The target was a fatty acid-binding protein from Acariformes.

Target sequence: MVQFEGKYQLESSENFDEFLKELGVGFILRNLAKTTKPTIEVVKDGDYWVIKTHTSLKTTEIRFKIDEEFDESRMDGKTVKTVVVMDGDNTMVQTQKGDKEVKIIREFSETHLKTTCIVGEITSVRVYKRSV

Starting nanobody, numbered sequentially like the target: QVQLQESGGGLVQAGGSLRLSCAGSGRTAGIFIMAWFRQAPGKEREFVSSIQIEKGTTVYRDSVKGRFTIARDNAANAVYLQMNSLKPEDTAVYYCAAVDRKSGRDYWGQGTQVTVSS

Backbone model:
Amino acid sequence: MVQFEGKYQLESSENFDEFLKELGVGFILRNLAKTTKPTIEVVKDGDYWVIKTHTSLKTTEIRFKIDEEFDESRMDGKTVKTVVVMDGDNTMVQTQKGDKEVKIIREFSETHLKTTCIVGEITSVRVYKRSV
Amino acid sequence: QVQLQESGGGLVQAGGSLRLSCAGSGRTAGIFIMAWFRQAPGKEREFVSSIQIEKGTTVYRDSVKGRFTIARDNAANAVYLQMNSLKPEDTAVYYCAAVDRKSGRDYWGQGTQVTVSS
Repeated sequence: MVQFEGKYQLESSENFDEFLKELGVGFILRNLAKTTKPTIEVVKDGDYWVIKTHTSLKTTEIRFKIDEEFDESRMDGKTVKTVVVMDGDNTMVQTQKGDKEVKIIREFSETHLKTTCIVGEITSVRVYKRSV
Repeated sequence: QVQLQESGGGLVQAGGSLRLSCAGSGRTAGIFIMAWFRQAPGKEREFVSSIQIEKGTTVYRDSVKGRFTIARDNAANAVYLQMNSLKPEDTAVYYCAAVDRKSGRDYWGQGTQVTVSS
């Protein structure tokens, strides 16, 4: 089983501006997103997983148990029902059940975290390099 | 609903300094980010710097890091951009911008001209 816990730094990003635009994120925040290099921190706390996203602007986090629905606060100010399930030994699949369904697929390896963000017909792929 | 007014632009020699100010008025309680953008003739509007109002976290475009400093005054609901070591490529109209936390709505000022002569 791959080690999920660690810190990951953004290495590449494809189509993320279009993903944000489809979610209705405005010009200012989309431009700010282009300027920042987020890092992701994954921690296991008992039965809970905590995924923190650190930017120079702020840190956000989700805290969840696998297969249990929770309320997620998004940066657009909306709260959505969310569930994270495991797919095989190395992949977390997060589904946000808002006005538009959003999938965030996190594929973990020893060296990288590949995050695929899907809304409607838009797919964005962001690859993070493991730093610890 | 939110009005933004820039001031402090002008003509300055290369290597000089300017301080831009942006005053917000109207329904400003929901604003969580204020930012500076700039637009040179024939170019797209580009991000310069931002500040998160509550925590004070700042972000800078790489080309201005170490030369520009954004700061806020919560009592006056204003932000400042201190611009040092100015270069001719900094010549642009500078726009103050703000983002509402709940709606995500963008607000823009009318702009102030900064001209850096060589």

Binding was never measured; every structure and outcome described here was predicted by a model.

## Variant 1: positions 50, 59 and 101

The first mutations were S50M and V59T in CDR2 and R101S in CDR3. The nanobody's Ser50 had grazed target Leu32, Val59 had rested against target Leu32 and Leu57, and Arg101 had no lasting partner.

Computed binding went down, and the starting nanobody remained the working design. Met50 reached both leucines, but Thr59 held neither, and framework Phe47 lost target Thr35. A hydroxyl at position 59 probably suited this nonpolar patch less well than valine's methyl group.

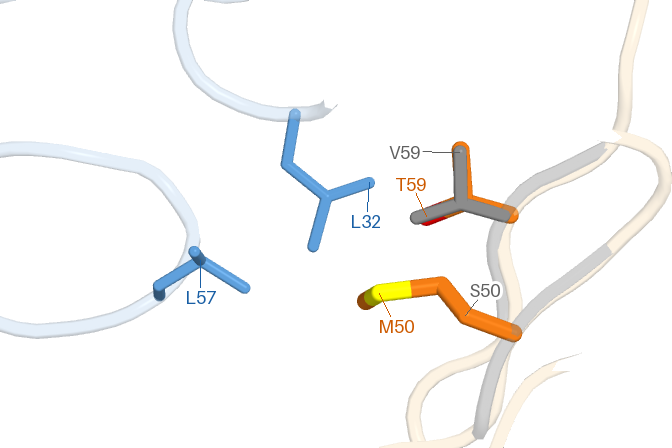
V59T and S50M near target Leu32 and Leu57, with the old binder laid onto the new pose, old side chains in gray, new ones in orange and target residues in blue. These views use one predicted model apiece and draw its polar contacts as dashes; the description keeps to bonds found in a majority of the models.

## Variant 2: positions 34, 59 and 104

M34Y in CDR1 was combined with V59L and, in CDR3, G104R. Of the replaced residues, only Val59 had steadily touched the target, at Leu32 and Leu57.

This was a better predicted binder and became the working design. Leu59 lay against target Leu32, Thr35 and Thr36, and Ser50 settled onto target Leu32. Arg104 hydrogen-bonded to the backbone of target Met75 and met Asp76 and Gly77, despite approaching the like-charged Lys58. Tyr34 made no stable contact, so the longer reach at 59 and 104 was the likelier explanation.

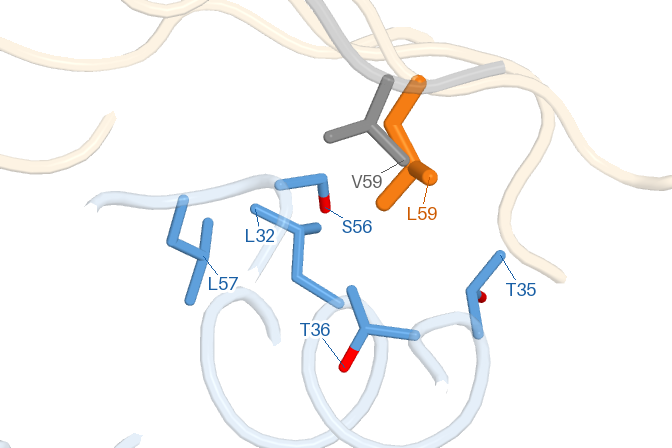
V59L beside target Leu32, Thr35, Thr36 and Leu57.

## Variant 3: positions 59 and 106

L59Y replaced the leucine that met target Leu32, Thr35 and Thr36. D106V replaced a CDR3 aspartate that touched target Ile28 and hydrogen-bonded to the backbone of Phe27 and Ile28.

The predicted loss was large, and the pair was dropped. The model could not place the nanobody reliably, leaving no contacts to interpret. Tyrosine may have been too bulky, and valine's side chain cannot accept the hydrogen bonds that backbone amides offer at the start of a helix.

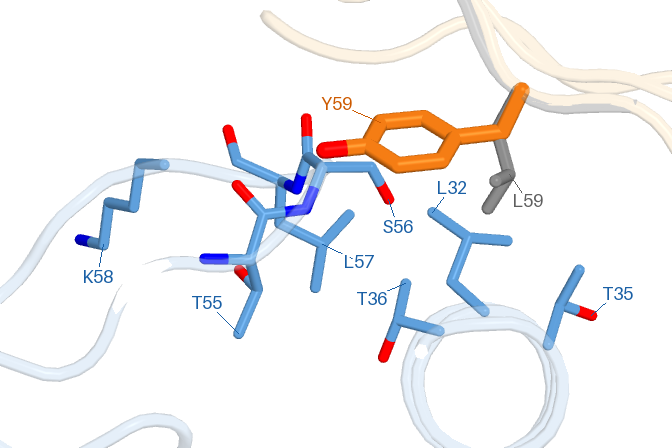
L59Y laid onto the earlier design's pose, near target Leu32, Thr35, Thr36 and Leu57.

## Variant 4: positions 50 and 104

S50Y enlarged the serine next to target Leu32, while R104S shortened the arginine that reached the target's Met75–Gly77 loop.

The variant was much less likely to bind, by the model, and was set aside. Tyr50 touched target Leu32 and Leu57, and Asp106 gained Gly26, but Leu59 lost Leu32 and Thr35, and Phe47 also lost Thr35. Ser104 only brushed the target, without the hydrogen bond. The ring may have crowded its neighbors away from the helix while the serine fell short of the loop.

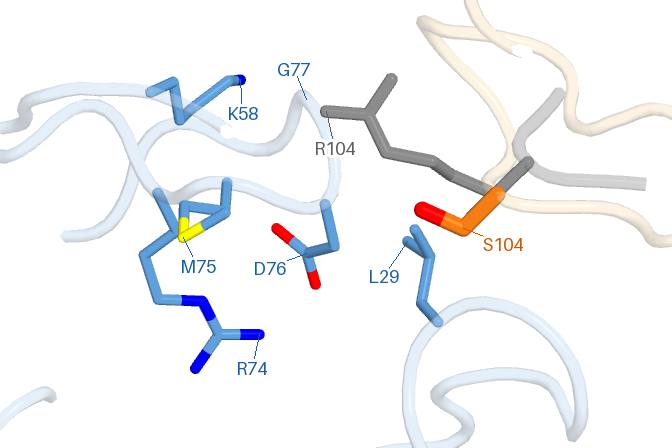
R104S near target Met75, Asp76 and Gly77.

## Variant 5: positions 33 and 106

I33L altered a CDR1 contact with target Leu32, and D106E lengthened the acid bonded to the backbone of target Phe27 and Ile28.

Computed binding was essentially unchanged, so the working design stood. Leu33 still met target Leu32, and Glu106 kept both hydrogen bonds while also lying against Gly26 and Phe27. The nanobody's Phe32 and Val99 lost target Leu29. Either carboxylate seemed able to cap the helix.

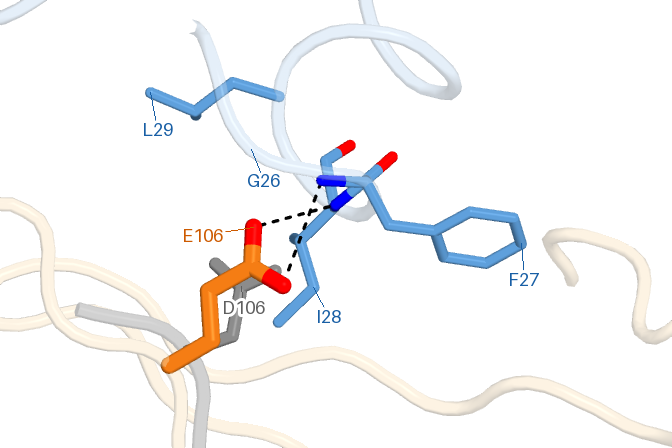
D106E beside target Gly26, Phe27, Ile28 and Leu29.

## Variant 6: positions 104 and 106

R104K and D106Y changed the arginine bonded to target Met75 and the aspartate bonded to target Phe27 and Ile28.

The pair was computed to be unfavorable and was not kept. Lys104 only skimmed target Leu29 and Met75, suggesting that positive charge alone did not replace arginine's flat, hydrogen-bonding tip. Tyr106 covered target Gly26 through Ile28, but its backbone hydrogen bonds were to Gly26 and Leu29 instead. The nanobody's Phe32 also lost target Leu29.

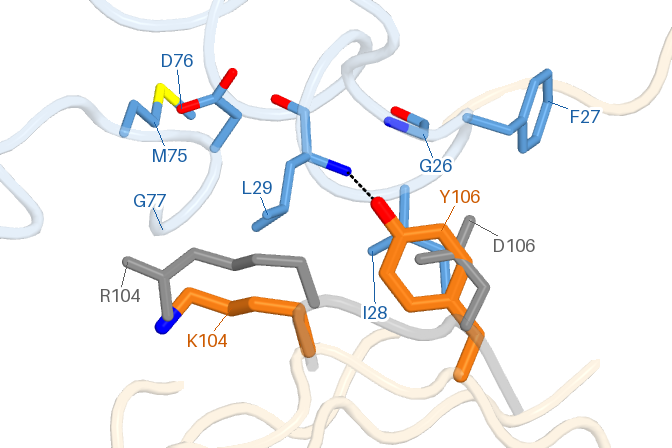
D106Y and R104K with target Gly26 through Leu29 and Met75 through Gly77.

## Variant 7: positions 97 and 106

A97G removed a CDR3 methyl group that rested on target Ile28, and D106L replaced the helix-capping aspartate.

The result was a poorer predicted binder, and the working design was retained. Gly97 hardly reached target Ile28. Leu106 lay along target Gly26, Phe27 and Ile28 without hydrogen bonds. Its nonpolar contact apparently did not make up for the lost cap and methyl group together.

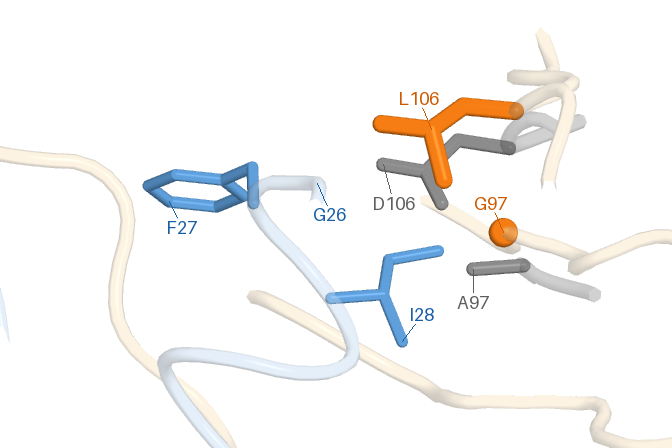
D106L and A97G near target Gly26, Phe27 and Ile28.

## Variant 8: positions 32 and 57

F32M changed a CDR1 residue touching target Leu29, and T57A trimmed a CDR2 threonine that by then only grazed target Ser56.

Computed binding went up, and both mutations entered the working design. Met32 preserved the contact with target Leu29, while Ala57 nestled against target Leu57. A small nonpolar side chain may have let CDR2 sit closer, although methionine's flexibility could also have contributed.

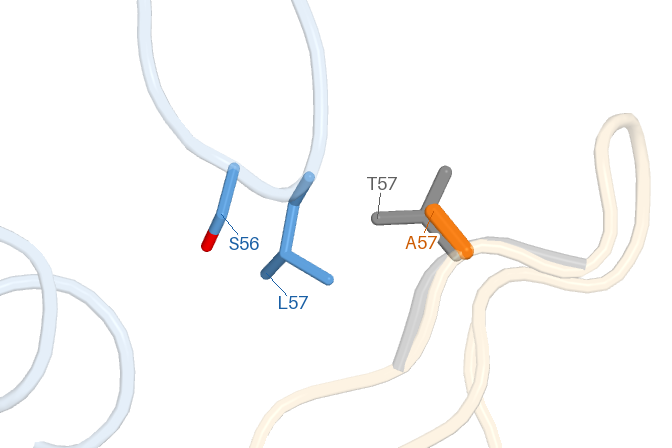
T57A beside target Ser56 and Leu57.

## Variant 9: positions 57 and 98

A57F and A98W put aromatic rings in place of two alanines, the first resting on target Leu57 and the second, in CDR3, just brushing target Ile28.

This brought a predicted loss, and neither was adopted. Phe57 touched target Ser56 as well as Leu57, Trp98 remained marginal to Ile28, and Met32 lost target Leu29. The added bulk may have shifted the binder's loops for little return.

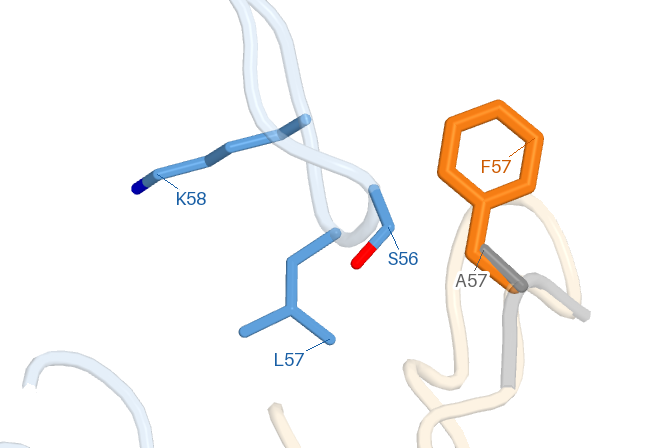
A57F beside target Ser56, Leu57 and Lys58.

## Variant 10: positions 99 and 104

V99A shrank a CDR3 contact with target Ile28 and Leu29, and R104G removed the side chain that reached target Met75, Asp76 and Gly77.

Computed binding fell sharply, and the variant was discarded. Ala99 kept both partners, but Gly104 merely skimmed target Gly26. Further away, Phe47 and Leu59 lost target Thr35, and Ser50 lost target Leu32. The arginine had perhaps steadied the whole pose, though the smaller residue at 99 could share the responsibility.

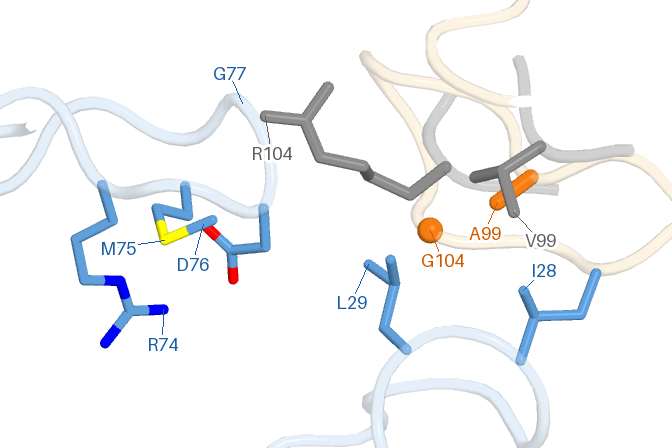
R104G and V99A with target Ile28, Leu29 and Arg74 through Gly77.

## Variant 11: positions 52 and 55

Q52L and K55N both lay in CDR2. Gln52 had lightly touched target Leu57 and Lys58, and Lys55 had no consistent contact.

The mutations were computed to be favorable and joined the working design. Leu52 pressed against target Leu57 and Lys58, and Asn55 hydrogen-bonded to the backbone of target Leu57. The pair plausibly matched both the nonpolar side chain and the polar backbone of that leucine, while removing a positive charge from the region of Lys58.

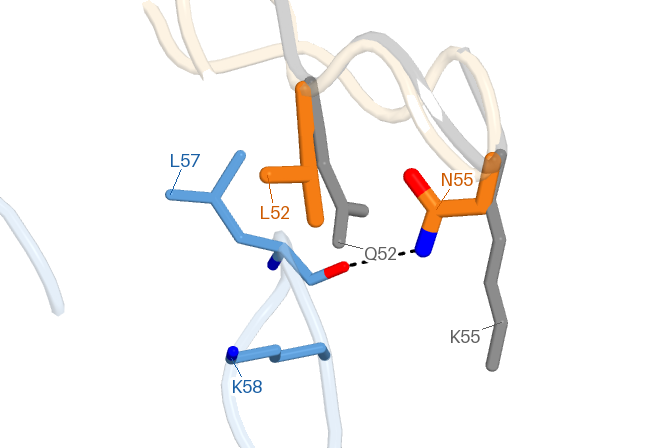
Q52L and K55N beside target Leu57 and Lys58.

## Variant 12: positions 32 and 104

M32F restored phenylalanine where methionine had touched target Leu29, and R104H replaced the arginine on the target's Met75–Gly77 loop.

This was a far poorer predicted binder and was not carried forward. Phe32 still met target Leu29. His104 touched target Asp76 and bonded to its backbone, but lacked the contacts with Met75 and Gly77. Since earlier working designs had accommodated Phe32, histidine's shorter reach was the stronger suspect.

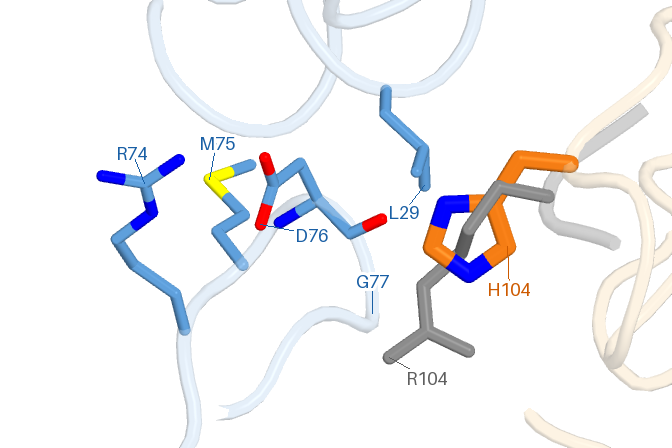
R104H near target Met75, Asp76 and Gly77.

## Variant 13: positions 52 and 99

L52N made the contact with target Leu57 and Lys58 polar, and V99L enlarged the contact with target Ile28 and Leu29.

By the model, the variant was less likely to bind, so the working design stayed. Asn52 traded leucine's nonpolar contacts for a hydrogen bond to the backbone of target Leu57, probably a poor exchange. Leu99 kept its partners and framework Arg45 gained target Phe27, but Met32 lost target Leu29 and Ser50 lost target Leu32.

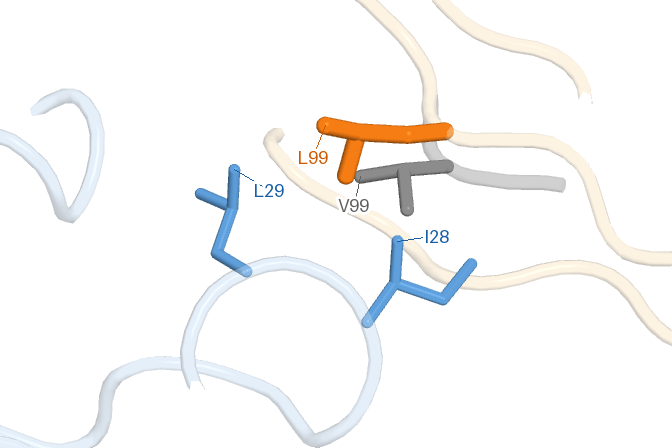
V99L beside target Ile28 and Leu29.

## Variant 14: positions 57 and 59

A57V and L59I introduced side chains that branch next to the backbone. Ala57 had touched target Leu57, and Leu59 now spanned target Leu32, Thr35, Thr36 and Leu57.

The model predicted a loss, and both were left out. Val57 and Ile59 each met only target Leu57, and Ser50 lost target Leu32. Glu54 gained a salt bridge with target Lys58 and Asp106 touched Gly26, without reversing the outcome. Leucine's more distant branch seemed better placed to reach the helix.

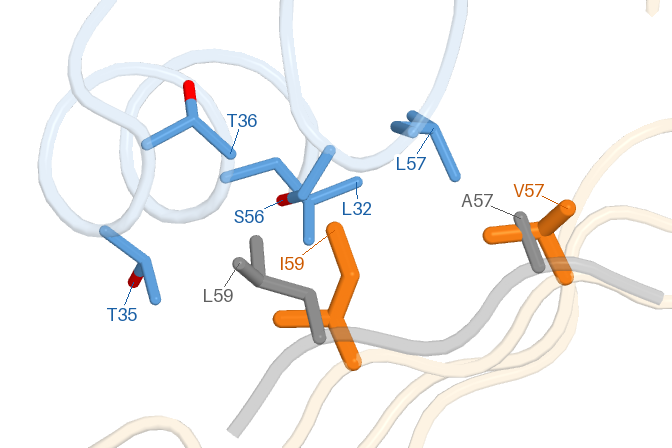
L59I and A57V near target Leu32, Thr35, Thr36 and Leu57.

## Variant 15: positions 59, 97 and 104

L59F, A97E and R104K replaced the leucine bridging the target's helix and Leu57, the alanine on target Ile28, and the arginine on the target's Met75–Gly77 loop.

The combination was computed to be strongly unfavorable and was rejected. No trustworthy binding arrangement emerged, so contacts could not explain the result. A crowded ring, a charge buried against target Ile28 and the missing arginine were all possible causes.

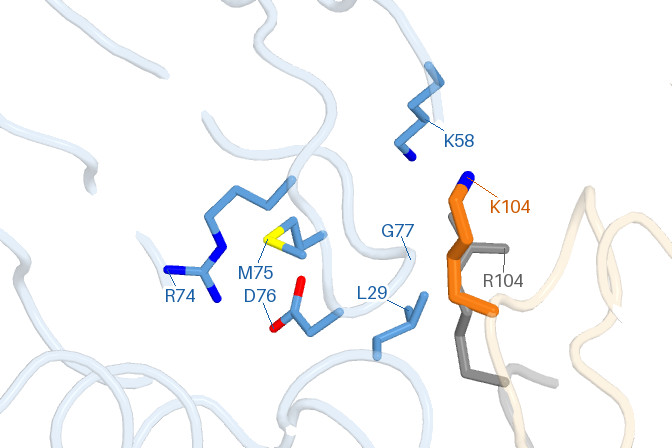
R104K near target Met75, Asp76 and Gly77.

## What the predictions favor

The best design was variant 11, carrying F32M, M34Y, Q52L, K55N, T57A, V59L and G104R. It was a far better predicted binder than the start, with a confidently modelled interface.

Final sequence: QVQLQESGGGLVQAGGSLRLSCAGSGRTAGIMIYAWFRQAPGKEREFVSSILIENGATLYRDSVKGRFTIARDNAANAVYLQMNSLKPEDTAVYYCAAVDRKSRRDYWGQGTQVTVSS

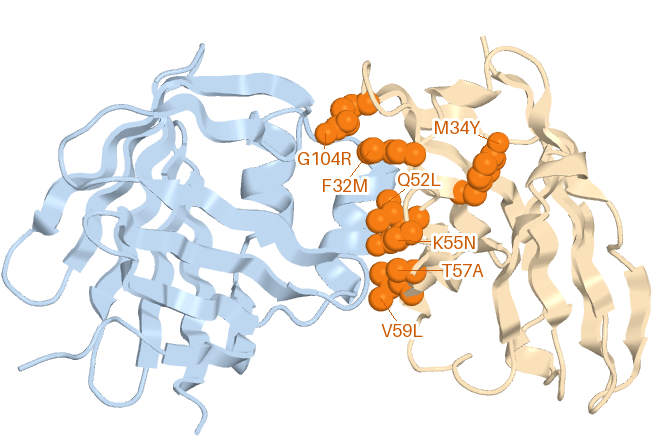
The final complex, with the target in pale blue, the binder in pale orange and side chains that differ from the start as orange spheres.

Because mutations always came in groups, preferences at single positions remained inferences. The predictions favored nonpolar cover for the target's helix: aromatic Phe37 and Trp108 over Phe27 and Ile28, compact Ala97 and Val99 at Ile28, Met32 at Leu29, and Ile33, Phe47 and a small Ser50 around Leu32. Leucine suited binder position 59, bridging the helix and target Leu57. Around that target residue, the favored set was a nonpolar Leu52, a small Ala57 and a hydrogen-bonding Asn55.

Two polar anchors completed the interface: aspartate or glutamate at binder position 106 for the backbone of target Phe27 and Ile28, and arginine at 104 for the Met75–Gly77 loop. The predictions argued against replacing that arginine, removing the acid at 106, adding bulk at 50 or 57, or putting polar, aromatic or beta-branched side chains at 59.